The target is an Hsp20/alpha crystallin family protein from Methanoculleus, possibly a single domain of it. The site spans several strands, with neighboring loops and short helices.

Target sequence: MEPTVEIYTTDNDVTVAADLPGFEEHEIRLLFINGTLTIIAGESQVASIDLPPVDPDSMESRYRHGVLEVRFSRGRPIRID

The binder is an antibody Fv, with its heavy chain (HC) and light chain (LC) each numbered sequentially. Residues without a chain label belong to the target.

Starting binder: VH: QVQLQQSGAELVKPGASVKLSCKASGYSFKASYMQWVKQRPGQGLEWIGEINPNNGKTNYNQKFKGKATLTVDTSSSTAYMQLSSLTSEDSAVYYCANFAGYFSYWGQGTTLTVSS VL: DVVMTQTPLSLPVSLGDQASISCRSSQSIVGRNGDNVLHWYLQKPGQSPKLLIYKVSNRISGVPDRFSGSGSGTDFTLKISRVEAEDLGVYFCSQSKGFPYTFGGGTKLEIK

Modelled complex:
């Protein structure tokens, strides 16, 4: 069964929500390299998602009721006047 | 470029403890699980365990529970492994690595020698 | 624990020969989605292991097509169709079906 993955963007945040029914929290791994979020559930990569610019050090994740939420603060371009 | 830079070689006496480090760069340390692997000279590889840098949760190979303690410092993008009550069986090269369903990027390894 | 058994332990070959390495698991390593979660690594002298092939037969980017993997269930094979000097080192298989992740004992490829 392929997981449903949705990306939500506000002015300040990017949130990835992945519906991973049948997986326990300890079966989920993440990797974020070069703007790509990879989600591993059980034995396999289940999603590989290119995100808009984000601050990679701002990542927070939670797993509740079979739903993984990964949230980043948006990266901001430097303004030069 | 993803880089895992491990601490230098250690020579220690039996019964001591040692703390090995793995400094990450080129990717999101907080968003990426860190693995640790042992390799004795001329022998195979043993998975020690893993740590989630986001919340500090760990999973250990039962063989290494009580021997290895994994921690992280997210402010310095550094993972640590402490090995306690050292014996000659702990003499090995220790690697940190990323995991993408398999071990992907590897550190250069740290040689630990436990000698009387 | 899943035991991974590699044969042979040492494999001397001449350059240009085909090489074949066997890996057997003590139990099925087929995951819940039907994939055989068997991976191959090469450790060249003085280096860290590097992934060559994942899930039996998928080469990592940059790995030459002379490397091929096959097998299913508990029996797996890595083949090198034309051994080159750069292929020297120790080959490890591994399983990632469950904890603890385990590795084969290694096969040393030696070139005359």
């Amino acid at each position: 069964m392929e997981p449903t993955v949705e990306i939500y963007t506000t002015d300040n945040d990017v949130t990835v929500a992945a519906d991973l029914p049948g997986f326990e929290e300890h079966e989920i791994r993440l990797l974020f390299i070069n703007g790509t979020l990879t989600i591993i559930a059980g034995e396999s990569q289940v999603a590989s998602i290119d995100l808009p610019p984000v601050d990679p050090d701002s990542m927070e994740s939670r797993y509740r009721h079979g739903v993984l939420e990964v949230r980043f603060s948006r990266g901001r371009p430097i303004r030069i006047d | 470029q993803v880089q895992l830079q491990q601490s230098g070689a250690e020579l220690v006496k039996p019964g001591a403890s040692v703390k090995l480090s793995c400094k990450a760069s080129g990717y999101s340390f907080k968003a990426s699980y860190m693995q640790w692997v042992k390799q004795r000279p001329g022998q195979g590889l043993e998975w020690i365990g893993e740590i989630n840098p986001n919340n500090g949760k760990t999973n250990y190979n039962q063989k290494f529970k009580g021997k290895a303690t994994l921690t992280v410092d997210t402010s310095s993008s550094t993972a640590y492994m402490q090995l306690s009550s050292l014996t000659s069986e702990d003499s090995a090269v220790y690697y940190c690595a990323n995991f993408a369903g398999y071990f992907s990027y590897w550190g250069q390894g740290t040689t630990l020698t436990v000698s009387s | 624990d899943v035991v991974m058994t590699q044969t042979p332990l040492s494999l001397p070959v001449s350059l240009g020969d085909q090489a074949s390495i066997s890996c057997r698991s003590s139990q099925s390593i087929v995951g819940r989605n039907g994939d055989n979660v068997l991976h191959w690594y090469l450790q060249k002298p003085g280096q860290s292991p590097k992934l060559l092939i994942y899930k039996v037969s998928n080469r990592i980017s940059g790995v030459p097509d002379r490397f091929s993997g096959s097998g299913s269930g508990t029996d797996f094979t890595l083949k090198i169709s034309r051994v080159e000097a750069e292929d020297l080192g120790v080959y490890f298989c591994s399983q990632s079906k469950g904890f603890p992740y385990t590795f084969g004992g290694g096969t040393k490829l030696e070139i005359k």

All structures and binding effects here are model predictions, and experiments might show otherwise. Each design is built on the incumbent, the best design so far, and compared with it.

Design 1 combines HC p.Gly26Ser, p.Tyr27Glu and p.Tyr33Gln. HC Gly26 grazes Ile33 and Asn34, HC Tyr27 rests on Ile33, and HC Tyr33 lies against Arg29 while hydrogen-bonding to the backbone of Ile28 and Leu30. The prediction is a worse binder. No reliable pose emerges. Losing aromatic surface may be the cost, though the edits cannot be separated.

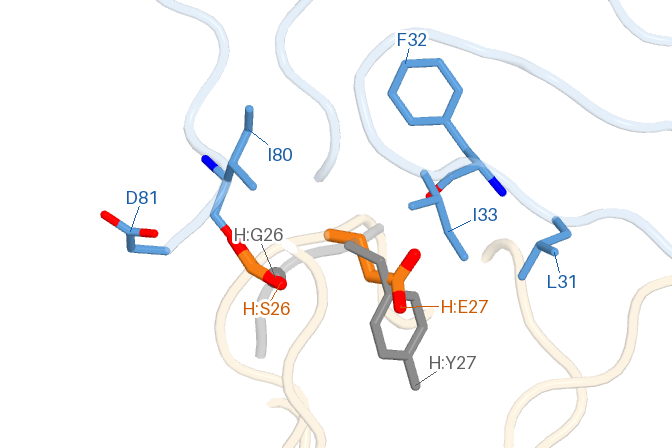
HC p.Tyr27Glu and p.Gly26Ser near Leu31, Phe32 and Ile33, with old side chains gray, new ones orange and target residues blue. Each close-up shows one of several predicted models, with close polar atoms joined by dashes; the discussion ignores those that don't recur across predictions.

Design 2 makes HC p.Lys57Arg in CDR-H2, where lysine forms a salt bridge with Glu25. Predicted binding improves over the incumbent, and the edit is kept. Arginine retains the bridge, and HC Ala31 gains packing against Leu31. The broader guanidinium group may meet the carboxylate more easily in this pose.

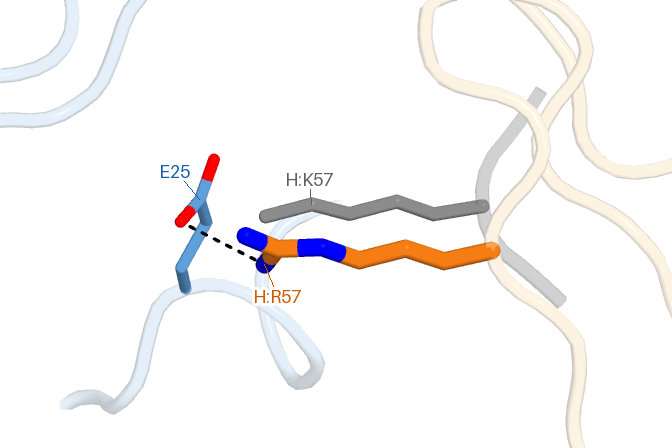
HC p.Lys57Arg beside Glu25.

Design 3 makes LC p.Gly31Asp, at a CDR-L1 glycine that brushes Glu43. Its computed affinity trails the incumbent's by a wide margin. The complex cannot be modeled with confidence. Aspartate may repel Glu43, or the loop may need glycine's backbone freedom.

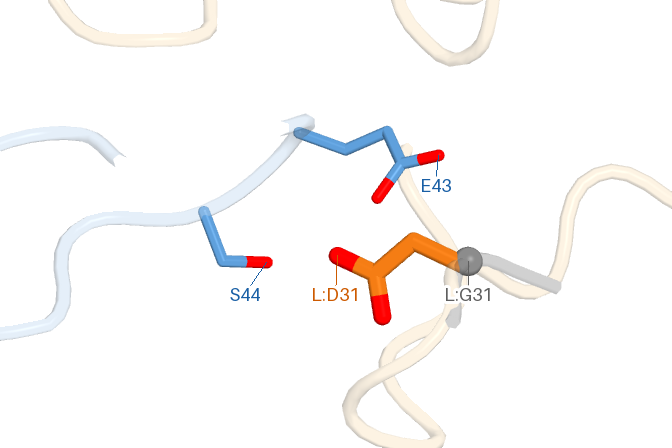
LC p.Gly31Asp near Glu43 and Ser44, with the variant overlaid on the earlier pose.

Design 4 pairs HC p.Gly26Glu with LC p.Asp35Gly. The glycine skims Ile33, and the aspartate hydrogen-bonds to Ser44. On this prediction, the pair makes binding weaker. HC Glu26 stays peripheral, LC Gly35 makes no lasting contact, and LC Lys55 picks up a bond to Ser44. HC Ala31 trades its packing on Leu31 for a backbone bond, which may contribute.

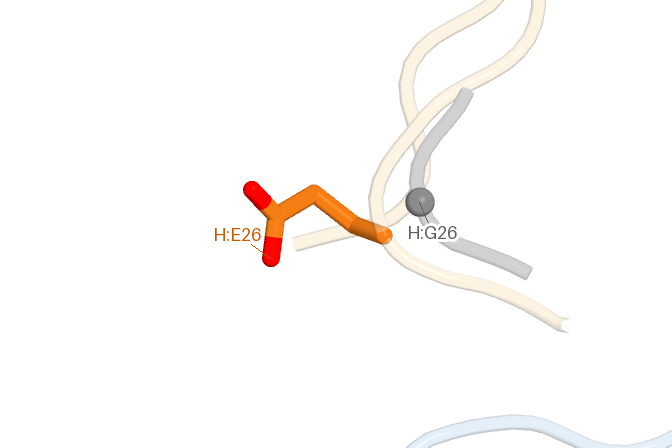
HC p.Gly26Glu, with no target residue close enough to draw.

Design 5 makes LC p.Asn58Asp, at a CDR-L2 position with no persistent target contact. Modeling suggests that the binder gains affinity, and this becomes the incumbent. Aspartate also stays clear of the target, while HC Tyr102 loses a hydrogen bond to Gln45. The contacts do not explain the gain.

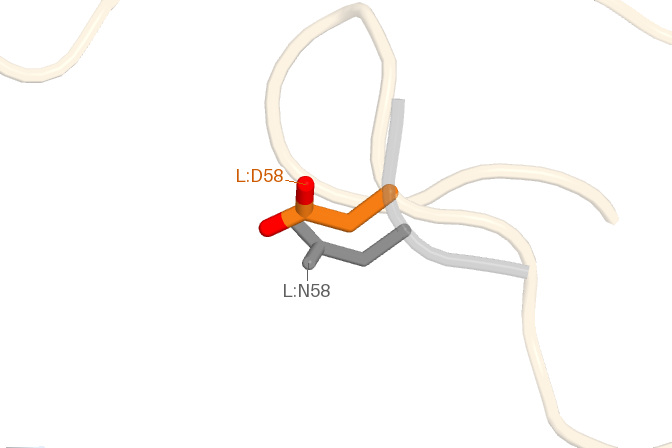
LC p.Asn58Asp, with no target residue within drawing range.

Design 6 joins HC p.Asn54Asp and p.Ala100Val. The asparagine lies against Met59 and hydrogen-bonds to Ser61, while the alanine's backbone bonds to Gln45. The variant shows poorer predicted binding. Valine keeps that bond and reaches Leu31 and Ile40, but HC Asp54 disengages, as do HC Lys30 from the Met59 backbone and HC Phe99 from Arg29. A carboxylate may be unwelcome near Glu60.

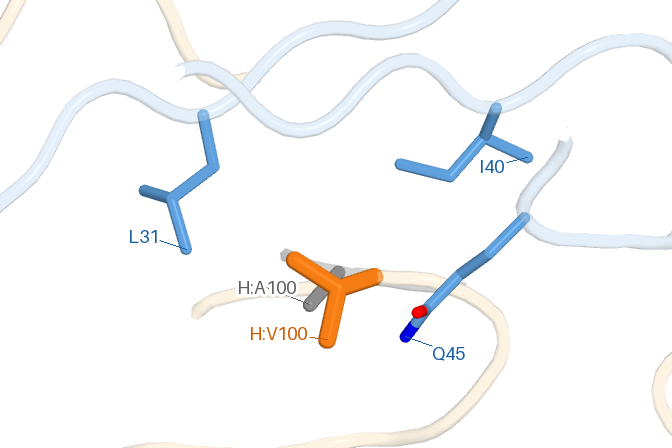
HC p.Ala100Val among Leu31, Ile40 and Gln45.

Design 7 carries HC p.Arg57Lys, HC p.Tyr105Val and LC p.Asn33Arg. By now HC Arg57 only grazes His26, while HC Tyr105 leans on Ile33 and LC Asn33 hydrogen-bonds to Ser44. The model points to a much worse binder. Neither new HC residue holds a contact, and LC Arg33 lies against Val46. Valine may be too short to replace the ring, but no edit is isolated.

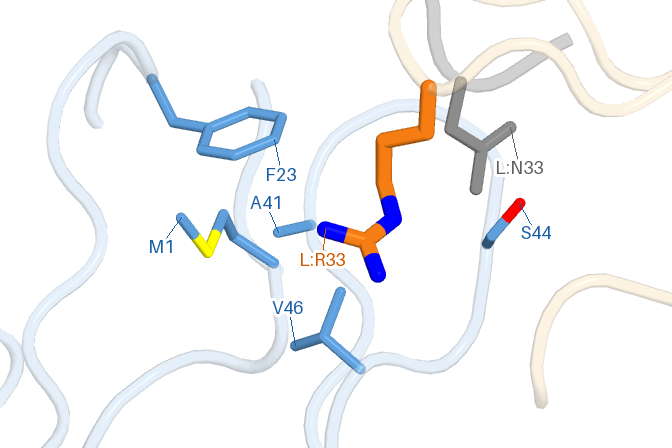
LC p.Asn33Arg with Phe23, Ala41, Ser44 and Val46.

Design 8 combines HC p.Ser28Thr, LC p.Arg32Glu and LC p.Lys97Arg. The serine nestles against Phe32 and Pro56, bonding to their backbones, and the lysine brushes Glu43. The arginine bridges to Glu27, rests on Phe23 and hydrogen-bonds with Gly22 and Glu43. Predicted binding deteriorates sharply against the incumbent. There is no dependable pose, and reversing a charge beside Glu27 is the likeliest suspect.

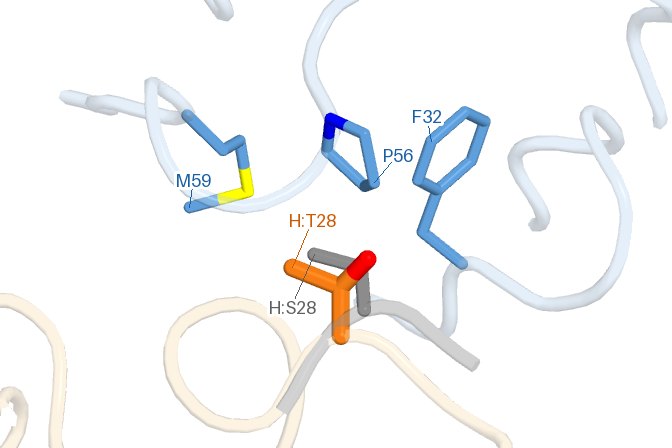
HC p.Ser28Thr beside Phe32, Pro56 and Met59.

Design 9 brings together HC p.Ala31Ser, p.Arg57Lys and p.Ala100Val. HC Ala31 sits against Leu31 and Met59, HC Arg57 skims His26, and the HC Ala100 backbone bonds to Gln45. The expected affinity exceeds the incumbent's, so all three edits go forward. Serine adds packing and a hydrogen bond at Phe32, the restored lysine bridges to Glu25, and valine covers Leu31 and Ile40. HC Asn52 also bonds to Glu25. A fuller fit around Leu31 plausibly helps, though the credit is shared.

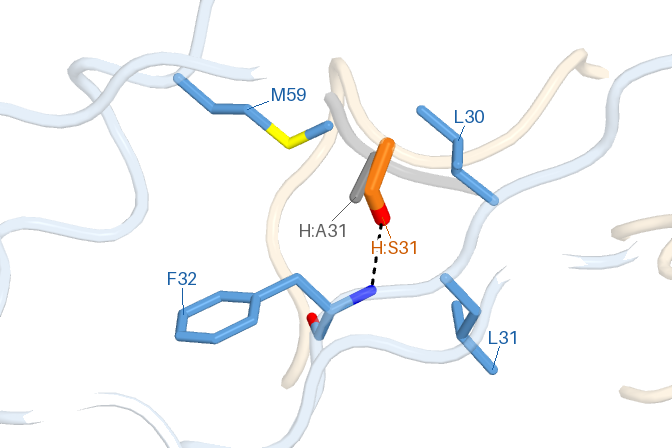
HC p.Ala31Ser against Leu30, Leu31, Phe32 and Met59.

Design 10 makes LC p.Asn33Arg alone, replacing the asparagine that bonds to Ser44. On this prediction, binding is about the same, and the incumbent stays. Arginine bonds to the Ala41 backbone and engages Glu43, perhaps an even trade. This shifts suspicion in design 7 toward the HC edits, although the background differs.

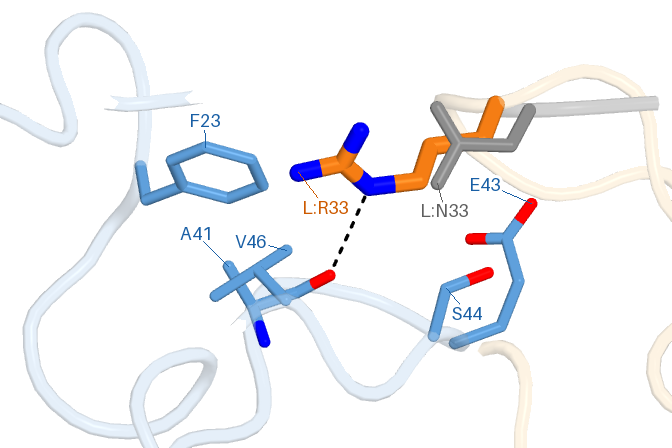
LC p.Asn33Arg among Phe23, Ala41, Glu43, Ser44 and Val46.

Design 11 makes LC p.Arg32Trp, replacing the arginine that touches Gly22, Phe23, Glu27 and Glu43. Modeling suggests a large loss of affinity. No trustworthy pose results. Tryptophan, like glutamate earlier, cannot form the Glu27 salt bridge, so this spot probably wants a long, positive side chain.

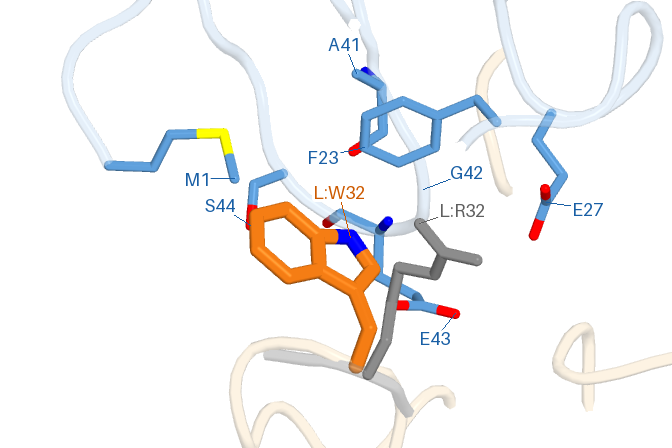
LC p.Arg32Trp near Phe23, Glu27 and Glu43, with the variant overlaid on the earlier pose.

Design 12 applies LC p.Gly31Asp to the current incumbent, where the glycine still grazes Glu43. The variant shows far poorer predicted binding. Again the pose is unresolved, suggesting a local problem that the intervening edits do not relieve.

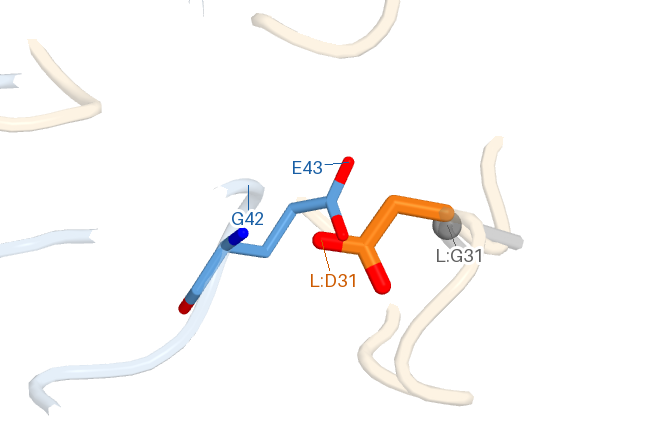
LC p.Gly31Asp near Gly42 and Glu43, with the variant overlaid on the earlier pose.

Design 13 combines HC p.Gly26Asp, p.Ser31Gly and p.Lys57Met. The glycine skims Ile33, the serine fits against Leu31, Phe32 and Met59, and the lysine pairs with Glu25. The forecast is a far worse binder. HC Asp26 remains marginal, HC Gly31 only brushes the target, and HC Met57 holds no contact. Lost packing and the lost salt bridge may both matter.

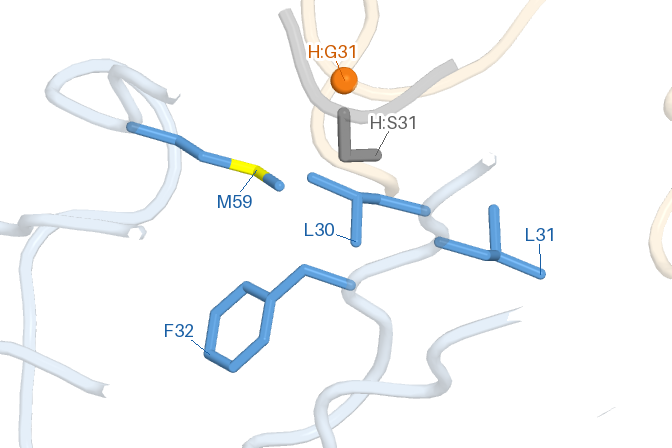
HC p.Ser31Gly beside Leu30, Leu31, Phe32 and Met59.

Design 14 carries HC p.Asn55Lys, LC p.Gly31Asp and LC p.Tyr101Phe. The asparagine hydrogen-bonds to Glu25, the glycine brushes Glu43, and the tyrosine hydrogen-bonds to Arg29. Computed binding deteriorates greatly against the incumbent. Both bonds vanish, and the new residues make only glancing contact. Since LC p.Gly31Asp is so costly alone, the other edits cannot be judged.

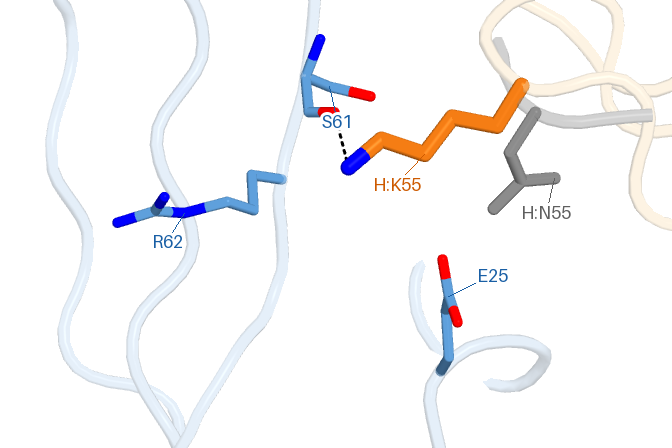
HC p.Asn55Lys near Glu25, Ser61 and Arg62.

Design 15 makes HC p.Phe99Pro in CDR-H3, where the ring lies on Arg29. Its predicted affinity roughly equals that of the incumbent, which stays. Proline does not engage the target, but HC Phe103 meets Leu31 and HC Lys30 bonds to the Met59 backbone, possibly compensating.

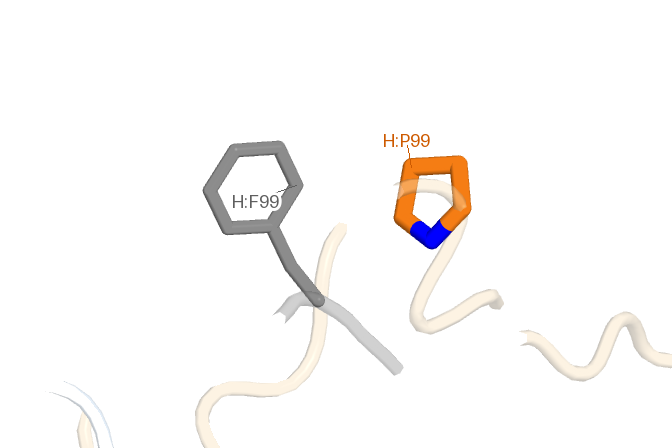
HC p.Phe99Pro, with the old binder overlaid on the new pose and no target residue close enough to draw.

Design 16 pairs HC p.Asn52Trp with p.Tyr105Trp. The asparagine hydrogen-bonds to Glu25, and the tyrosine now only grazes Leu31 and Ile33. On this prediction, the pair makes binding stronger, and both edits are kept. HC Trp52 spreads across Glu25, Leu30 and Ser61, HC Trp105 settles on Leu31, and HC Lys30 and HC Asn54 close against Met59. The large indole rings probably bury more surface, though neither is tested alone.

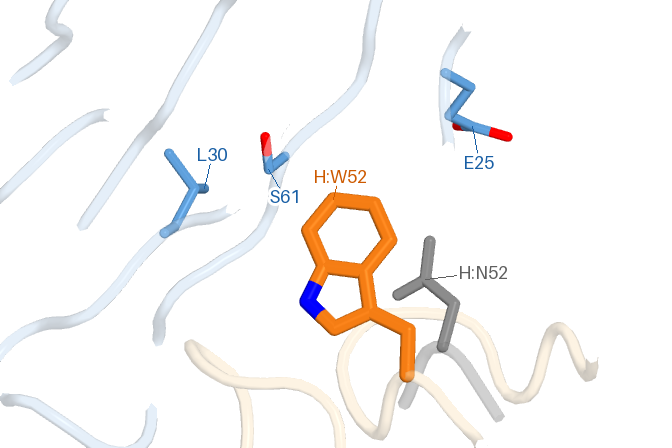
HC p.Asn52Trp against Glu25, Leu30 and Ser61.

Design 16 is the overall best, with a confidently modeled interface and far better predicted binding than the start. It carries HC p.Ala31Ser, p.Asn52Trp, p.Ala100Val and p.Tyr105Trp, plus LC p.Asn58Asp.

Final binder: VH: QVQLQQSGAELVKPGASVKLSCKASGYSFKSSYMQWVKQRPGQGLEWIGEIWPNNGKTNYNQKFKGKATLTVDTSSSTAYMQLSSLTSEDSAVYYCANFVGYFSWWGQGTTLTVSS VL: DVVMTQTPLSLPVSLGDQASISCRSSQSIVGRNGDNVLHWYLQKPGQSPKLLIYKVSDRISGVPDRFSGSGSGTDFTLKISRVEAEDLGVYFCSQSKGFPYTFGGGTKLEIK

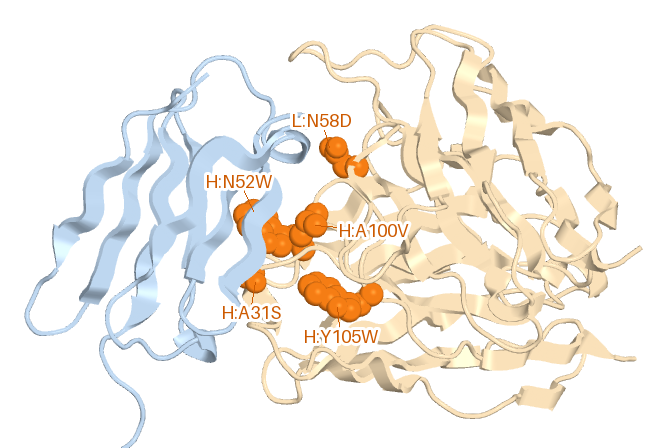
The final complex, with the target pale blue, the binder pale orange and side chains that differ from the start as orange spheres.

The predictions favor a binder that covers the hydrophobic strand from Leu30 to Ile33. Aromatics at HC 27, 52 and 105 and valine at HC 100 provide that cover, while small serines at HC 28 and 31 bond to the Phe32 backbone. HC Lys30 and a neutral HC Asn54 meet Met59.

Around this core, the predictions favor complementary charge: arginine at LC 32 for Glu27, lysine or arginine at HC 57 for Glu25, and HC Glu50 for Arg29, which HC Tyr33 and LC Tyr101 also engage. LC 33 and HC 99 each tolerate the replacement tried alone, and the preference for aspartate at LC 58 remains unexplained.

The clearest things to avoid are aspartate in place of LC Gly31 and the loss of LC Arg32. Stripping aromatics from the strand or replacing HC Gly26 also accompanies weaker predicted binding, but only in combination with other edits.